The nanobody covers a largely helical surface on a pyruvate/ketoisovalerate oxidoreductase catalytic domain-containing protein. Two helices lie side by side there, one offering a hydrophobic patch and the other charged and polar side chains, with a loop and a strand edge alongside. All structures and changes in binding described here come from computation, not experiment.

Target: MNIRFTGFGGQGIILSGVIYGWAAILDNKNAIQTQSYGSSARGGACKCDVIIQDSYIYELVPSGNDILVAFSQPAFEKYKKSLIKNGLLFYDSDLVNIDKFDAESYSISATDIAFKEFGQKLFANIIMLGFLNAKTSIINPEAIEESIRHYVPSKFADTNIKAFKLGMKLN

Starting nanobody: QVQLQESGGGLVQAGGSLRLSCVASGRIPEDIIMVWFRQAPGKERKFVAAIEFGKAVYAESVKGRFTISRDNAKNTVHLQMNSLKPEDTAVYYCHSHNFSTGVSYWGKGTQVTVSS

In silico complex, binder last:
Amino acid sequence: MNIRFTGFGGQGIILSGVIYGWAAILDNKNAIQTQSYGSSARGGACKCDVIIQDSYIYELVPSGNDILVAFSQPAFEKYKKSLIKNGLLFYDSDLVNIDKFDAESYSISATDIAFKEFGQKLFANIIMLGFLNAKTSIINPEAIEESIRHYVPSKFADTNIKAFKLGMKLN
Amino acid sequence: QVQLQESGGGLVQAGGSLRLSCVASGRIPEDIIMVWFRQAPGKERKFVAAIEFGKAVYAESVKGRFTISRDNAKNTVHLQMNSLKPEDTAVYYCHSHNFSTGVSYWGKGTQVTVSS
């Protein structure tokens, strides 16, 4: 399973990717992570790729993403062709408008929900991670919660776990 | 190539304590995650505790009873298991993982048996 998180810097794109890859190891899976930053001068798109597998395979690496997560219009436009033909698109409907893009897609108003429920937009990435995992069941939720506790400061851990759990309940 | 060797398992009565050790044959960098897993008979292998950069996390079933620690000078990871319960009976495995390469190592496991 090859997953690409993408958006602008400051939207927690790298954090979402490292949380998910770390959680995969706790869930007795294998994971590889790669990170790439876009140009910061023009609101450069960021990406984090996470490969999650039940077993280790050296011979073949997929050329595209099975799942694409988009948090900005420029990142969606930049990376949309990396999604494989039968891949899944997840996006924040507050920030991304997909025109006639031919893919199975799921969206939530992650930014609006983050602001309404937690008073801050910065929880949108963790809400989306919960939504993504509930739709795909890639990783046991307990493993993701412990990965969140590992990566976020302890005083924010409970709030981020609430955001993750809220995301898992969304349709 | 790294080899992992667990030790410290055995038979103990409920409420007792054991200390597991995992010795690596080579140096393990701080940015390599070290994990203890356990597998009870007929069950899937499950996460117990993990440590990376000196920061530890625990499965809910062991929080407050188990402590993971790392001794870099000895290339050793420990699992201190207190207030043991019969449901802690399992083979305990040491595991290391590198996220950049995808390379993992597994120990052969050590049996822990907790009698009532």

Numbering is sequential along each chain, rather than by an antibody scheme. Each round modifies the incumbent, the best design so far.

## Round 1: E52I/Y58F

E52I/Y58F, both in CDR2, is strongly disfavored by the calculation, which finds no reliable binding pose. Binder E52 hydrogen-bonds to target W22 and H150, whereas Y58 only grazes target E146. Isoleucine cannot make those bonds, a likely cost, though the two substitutions are not tested separately.

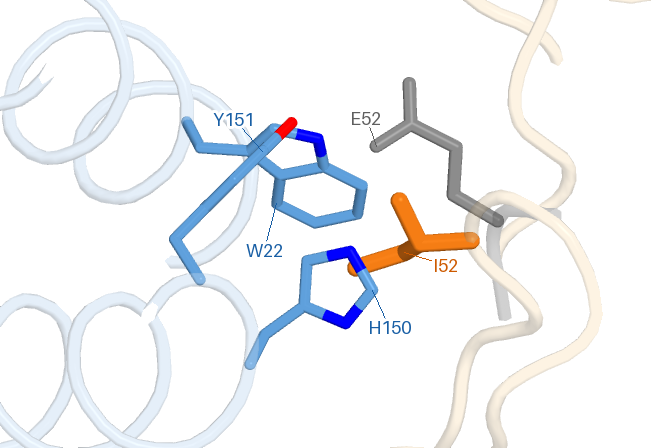
E52I near W22, H150 and Y151, with the old side chain gray, the new one orange and target residues blue. Here and below, any dashes link polar atoms that lie close in one sampled model; the text follows the consensus of the predictions, so the two can differ.

## Round 2: H97R

H97R underperforms badly in silico. In CDR3, H97 rests against target I25 and hydrogen-bonds to the backbone of A31. The variant has no convincing pose, so one can only infer that arginine is too long, or its charge unwelcome, in this spot.

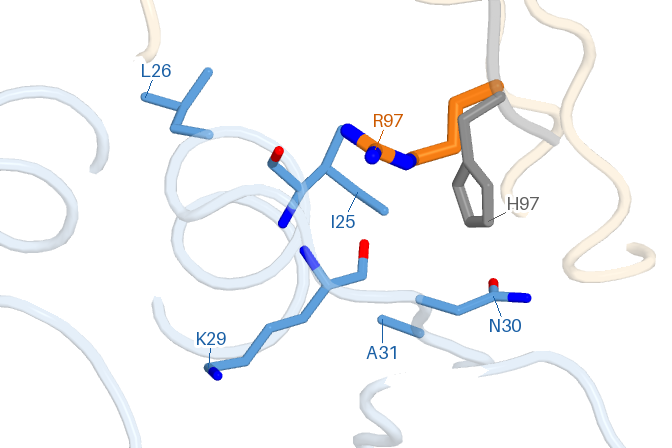
H97R laid onto the earlier pose, near target I25, L26, K29, N30 and A31.

## Round 3: F99Y/S100T

With F99Y/S100T in CDR3, the modelled interaction gets weaker. F99 lies against target G21, W22, I25, A31 and Q33, pairing backbone to backbone with Q33. Tyrosine keeps that pairing and adds hydrogen bonds to the backbone of target G17 and V18, but no longer packs against W22 and I25. Its hydroxyl may pull the ring out of place. Binder position 100 just brushes target I32 either way.

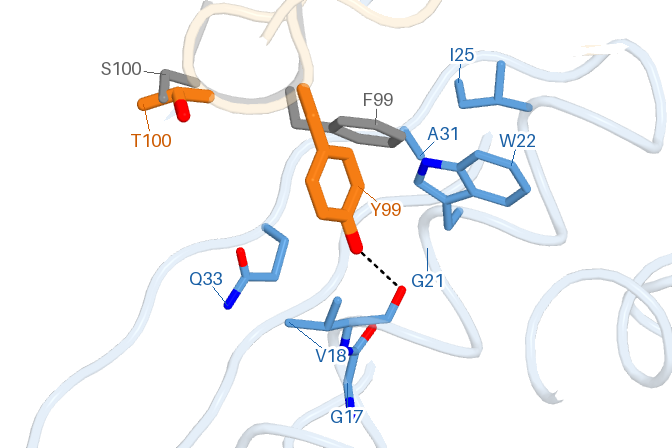
F99Y/S100T, with target G17, V18, G21, W22, I25, A31 and Q33.

## Round 4: F99N

F99N is expected to enhance affinity greatly and becomes the incumbent. Asparagine gives up the ring's packing, retaining only the backbone pairing with target Q33. Elsewhere, binder V35 and F37 now meet target L26, and R45 hydrogen-bonds to target N28. The smaller residue perhaps lets the nanobody settle closer on its framework side.

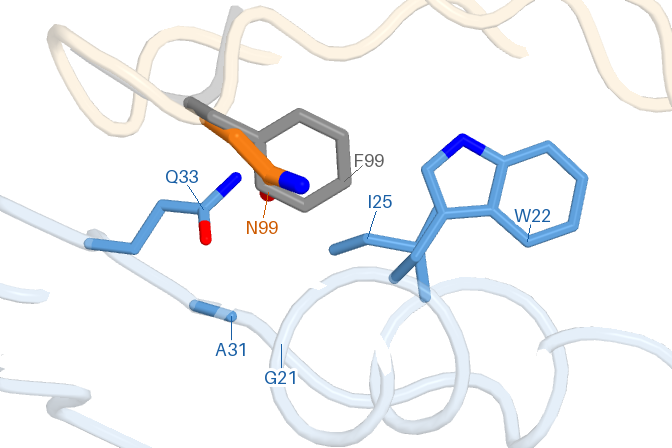
F99N beside target G21, W22, I25, A31 and Q33.

## Round 5: H97R

H97R, now alongside N99, is again far inferior by the score. Histidine still touches target I25 and bonds to the A31 backbone, and arginine again yields no dependable pose. Shrinking binder residue 99 apparently does nothing to accommodate it.

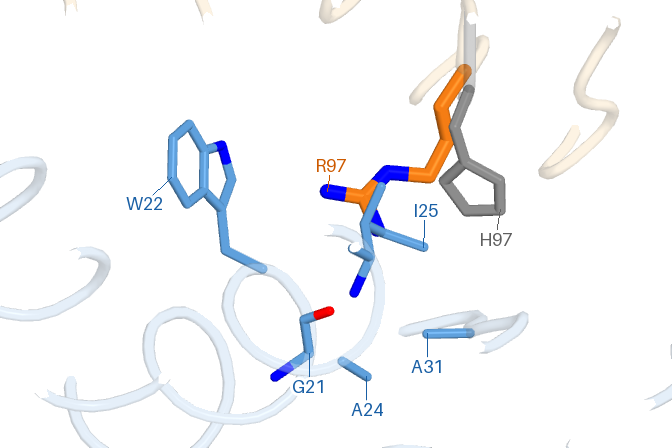
H97R overlaid on the earlier pose, with target G21, W22, A24, I25 and A31.

## Round 6: V57M/G102I

The calculation heavily disfavors V57M/G102I and cannot place the variant with confidence. V57 in CDR2 nestles among target W22, E146, R149 and H150, while G102 in CDR3 skims target A31, I32 and Y56. Either enlargement could crowd the interface.

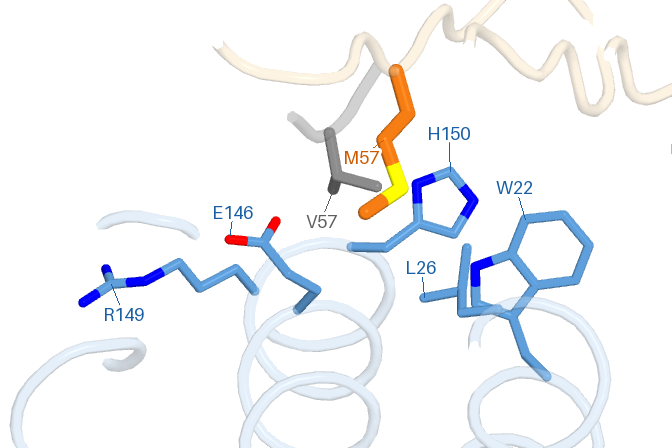
V57M among target W22, L26, E146, R149 and H150.

## Round 7: I33T/A59N

I33T/A59N is predicted to reduce affinity sharply, leaving the pose uncertain. I33 in CDR1 covers target W22 and I25; A59 in CDR2 hardly reaches target E142. A shorter, polar threonine probably suits that hydrophobic patch poorly, though A59N may share the blame.

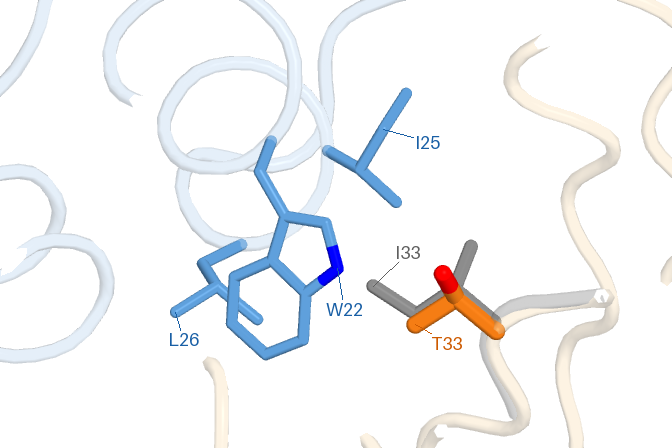
I33T placed on the earlier pose, against target W22, I25 and L26.

## Round 8: E52T/G102F

E52T/G102F falls far below the incumbent in silico, and no clear pose emerges. Threonine may be too short to reproduce E52's hydrogen bonds to target W22 and H150. Phenylalanine, meanwhile, puts a ring where binder G102 sits near the target strand. Their effects cannot be separated.

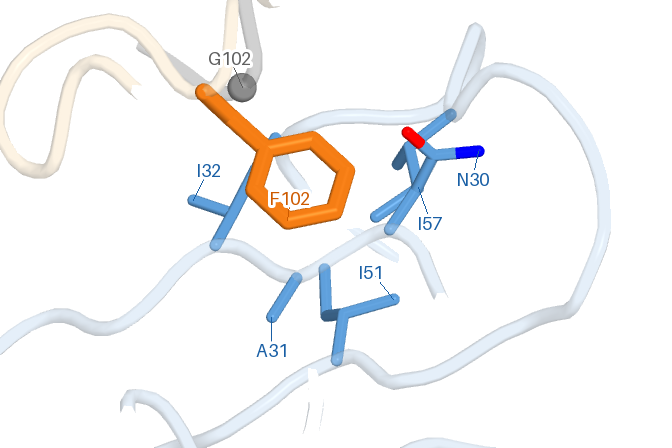
G102F superimposed on the earlier pose, near target N30, A31, I32, I51 and I57.

## Round 9: G102E/S104T

With G102E/S104T, the modelled interaction gets much weaker and loses its defined pose. Both CDR3 residues are peripheral, G102 skirting target A31, I32 and Y56, and S104 grazing target N30, so lost contacts explain little. Hydrophobic, aromatic and acidic replacements of G102 have all fared badly, each with a partner substitution. The loop may need glycine's small size or backbone freedom.

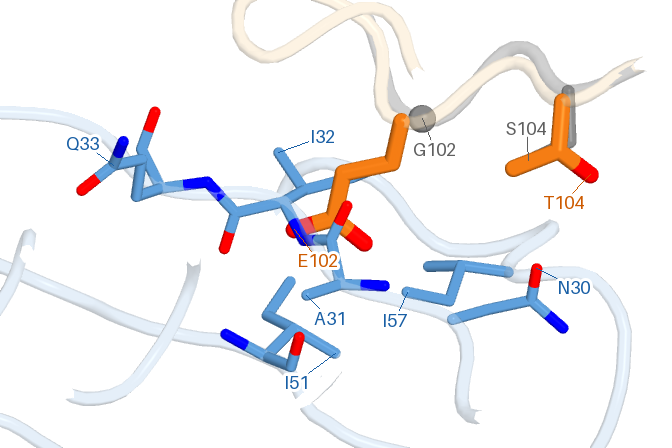
G102E/S104T laid onto the earlier pose, near target N30, A31, I32 and Q33.

## Round 10: E52Q/H97Q

E52Q/H97Q outperforms the incumbent in silico and replaces it. Q52 preserves the hydrogen bonds to target W22 and H150, and the packing on W22, without a charge. Q97 keeps histidine's contacts with target I25 and A31, while also touching N30 and bonding to the K29 backbone. Binder S104 gains a hydrogen bond to N30. Neutral amides of this reach seem to suit both sites, although neither can be credited alone.

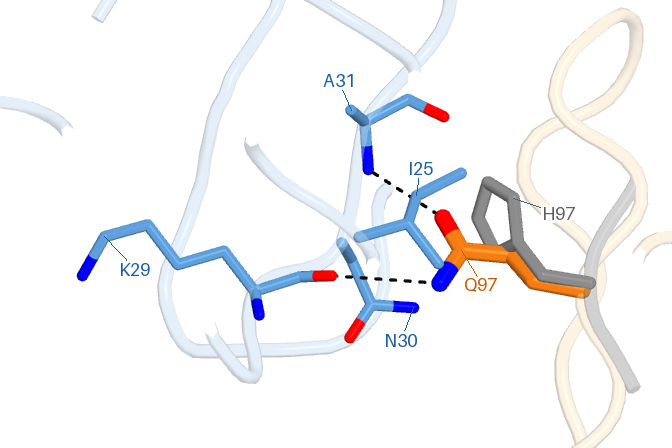
H97Q beside target I25, K29, N30 and A31.

## Round 11: S100F

S100F is markedly inferior by the score, with no trustworthy pose. Binder S100 makes only glancing contact with target I32, so there is little interaction to lose. The rigid, bulky ring may instead disturb CDR3 or its approach to the strand.

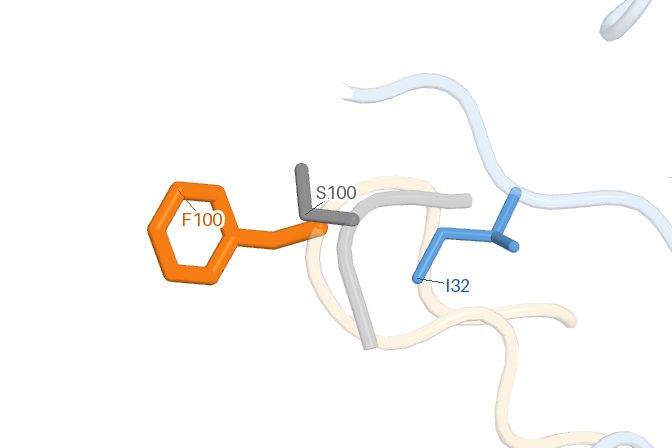
S100F overlaid on the earlier pose, next to target I32.

## Round 12: N99F/S100I

N99F/S100I is favored by the calculation and is carried forward. The restored phenylalanine keeps the backbone pairing with target Q33 and packs against V18, G21, W22, I25, A31, I32 and Q33, more broadly than at the start. Binder I100 lightly touches I32 and Q33. Q52 loses its packing on target W22, and Q97 its packing on target N30.

Removing this same ring helped in round 4. Its value may depend on the surroundings, now Q52, Q97 and I100, or I100 may supply the gain itself.

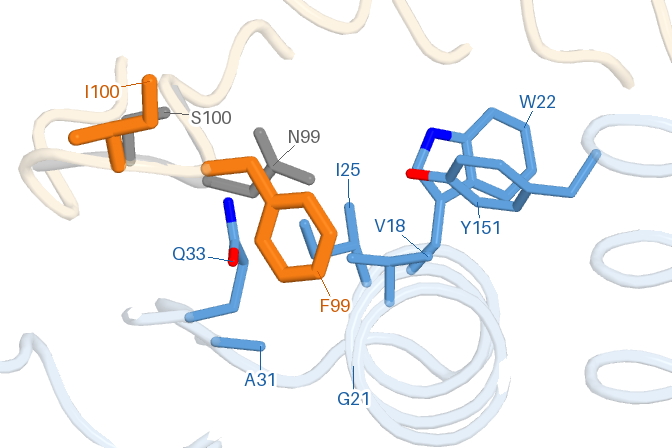
N99F/S100I, with target V18, G21, W22, I25, A31, Q33 and Y151.

## Round 13: A50G/F99M

A50G/F99M is expected to reduce affinity. Methionine retains much of F99's footprint but no longer packs on target V18 and W22, and glycine in CDR2 drops A50's faint contact with target L26. Binder Q52 trades its hydrogen bond to target W22 for one to Y151, while V57 picks up L26. A looser grip on W22 is a plausible cause, to which either substitution could contribute.

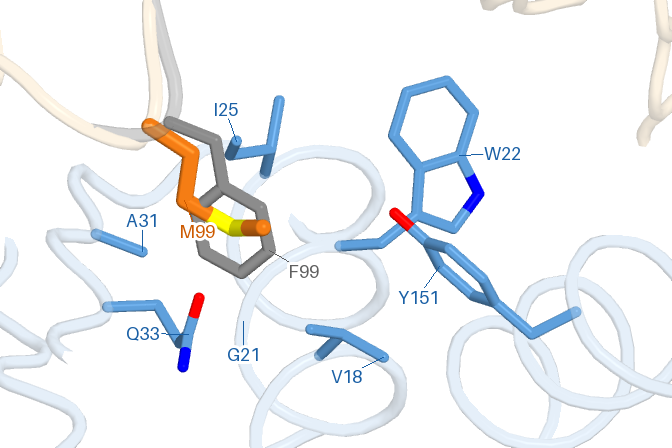
F99M amid target V18, G21, W22, I25, A31, Q33 and Y151.

## Round 14: Y58I/A59G

Y58I/A59G underperforms in silico. I58 grazes target E146 as tyrosine did, and G59 loses alanine's slight contact with target E142. The larger changes lie elsewhere: binder V35 loses its packing on target L26, F47 its packing on E146, and E60 its backbone hydrogen bond to E142. These CDR2 residues may therefore help position their neighbors.

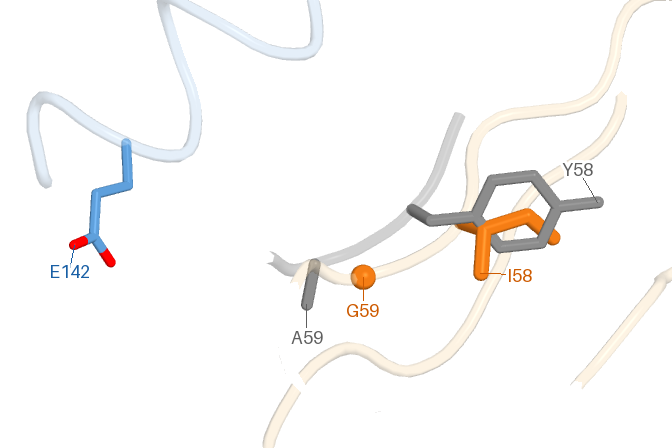
Y58I/A59G near target E142.

## Round 15: V35T

V35T makes the modelled interaction far weaker, and the pose becomes unreliable. V35 in CDR1 sits against target L26. Threonine has nearly the same shape but swaps a methyl for a hydroxyl, which suggests that polarity is the problem here.

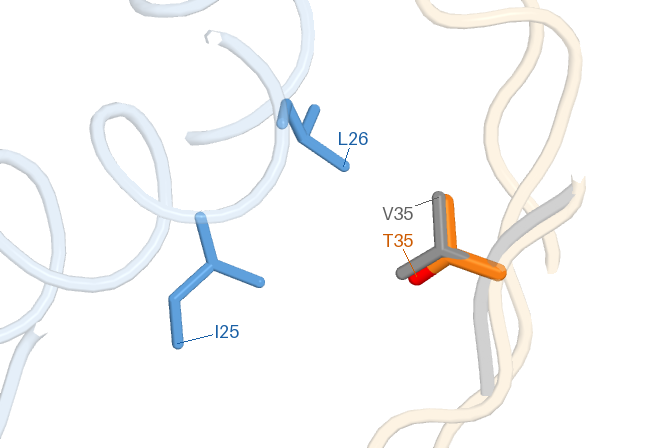
V35T placed on the earlier pose, beside target I25 and L26.

## What the target wants

The best design is that of round 12, which differs from the start by E52Q/H97Q/S100I. It is far superior to the start by the score, and its interface is predicted with confidence.

Final nanobody: QVQLQESGGGLVQAGGSLRLSCVASGRIPEDIIMVWFRQAPGKERKFVAAIQFGKAVYAESVKGRFTISRDNAKNTVHLQMNSLKPEDTAVYYCHSQNFITGVSYWGKGTQVTVSS

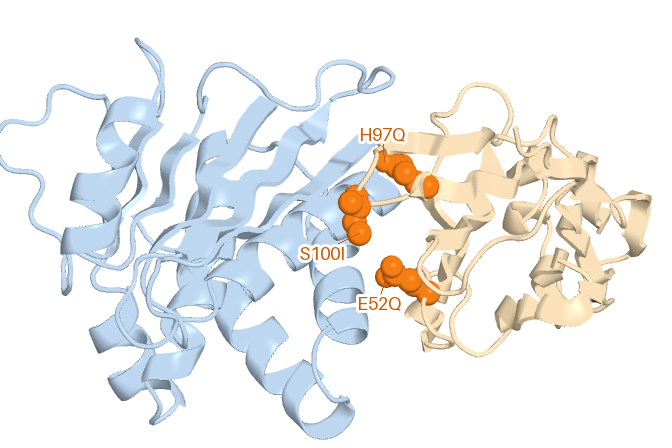
The final complex, with the target pale blue, the binder pale orange and side chains that differ from the start as orange spheres.

The predictions favor hydrophobic cover for target W22, I25 and L26, supplied by binder I33, V35, F37, F47 and V57. Binder position 99 pairs its backbone with target Q33, and its preferred side chain depends on context: asparagine in the starting background, phenylalanine alongside Q52, Q97 and I100.

Around this core, the predictions favor glutamine at binder 52, bonding to target W22 and H150, and at 97, bonding to the target A31 backbone. At the rim, binder R45 bonds to target N28, K55 bonds to the backbone of target R149, H150 and V152, and K63 forms a salt bridge with target E146, though none of these binder positions is varied.

The clearest things to avoid are arginine at binder 97, threonine at 35 and phenylalanine at 100. Paired substitutions argue more tentatively against short or nonpolar residues at 52, polarity at 33, a longer side chain at 57, glycine at 50 or 59, and replacing G102.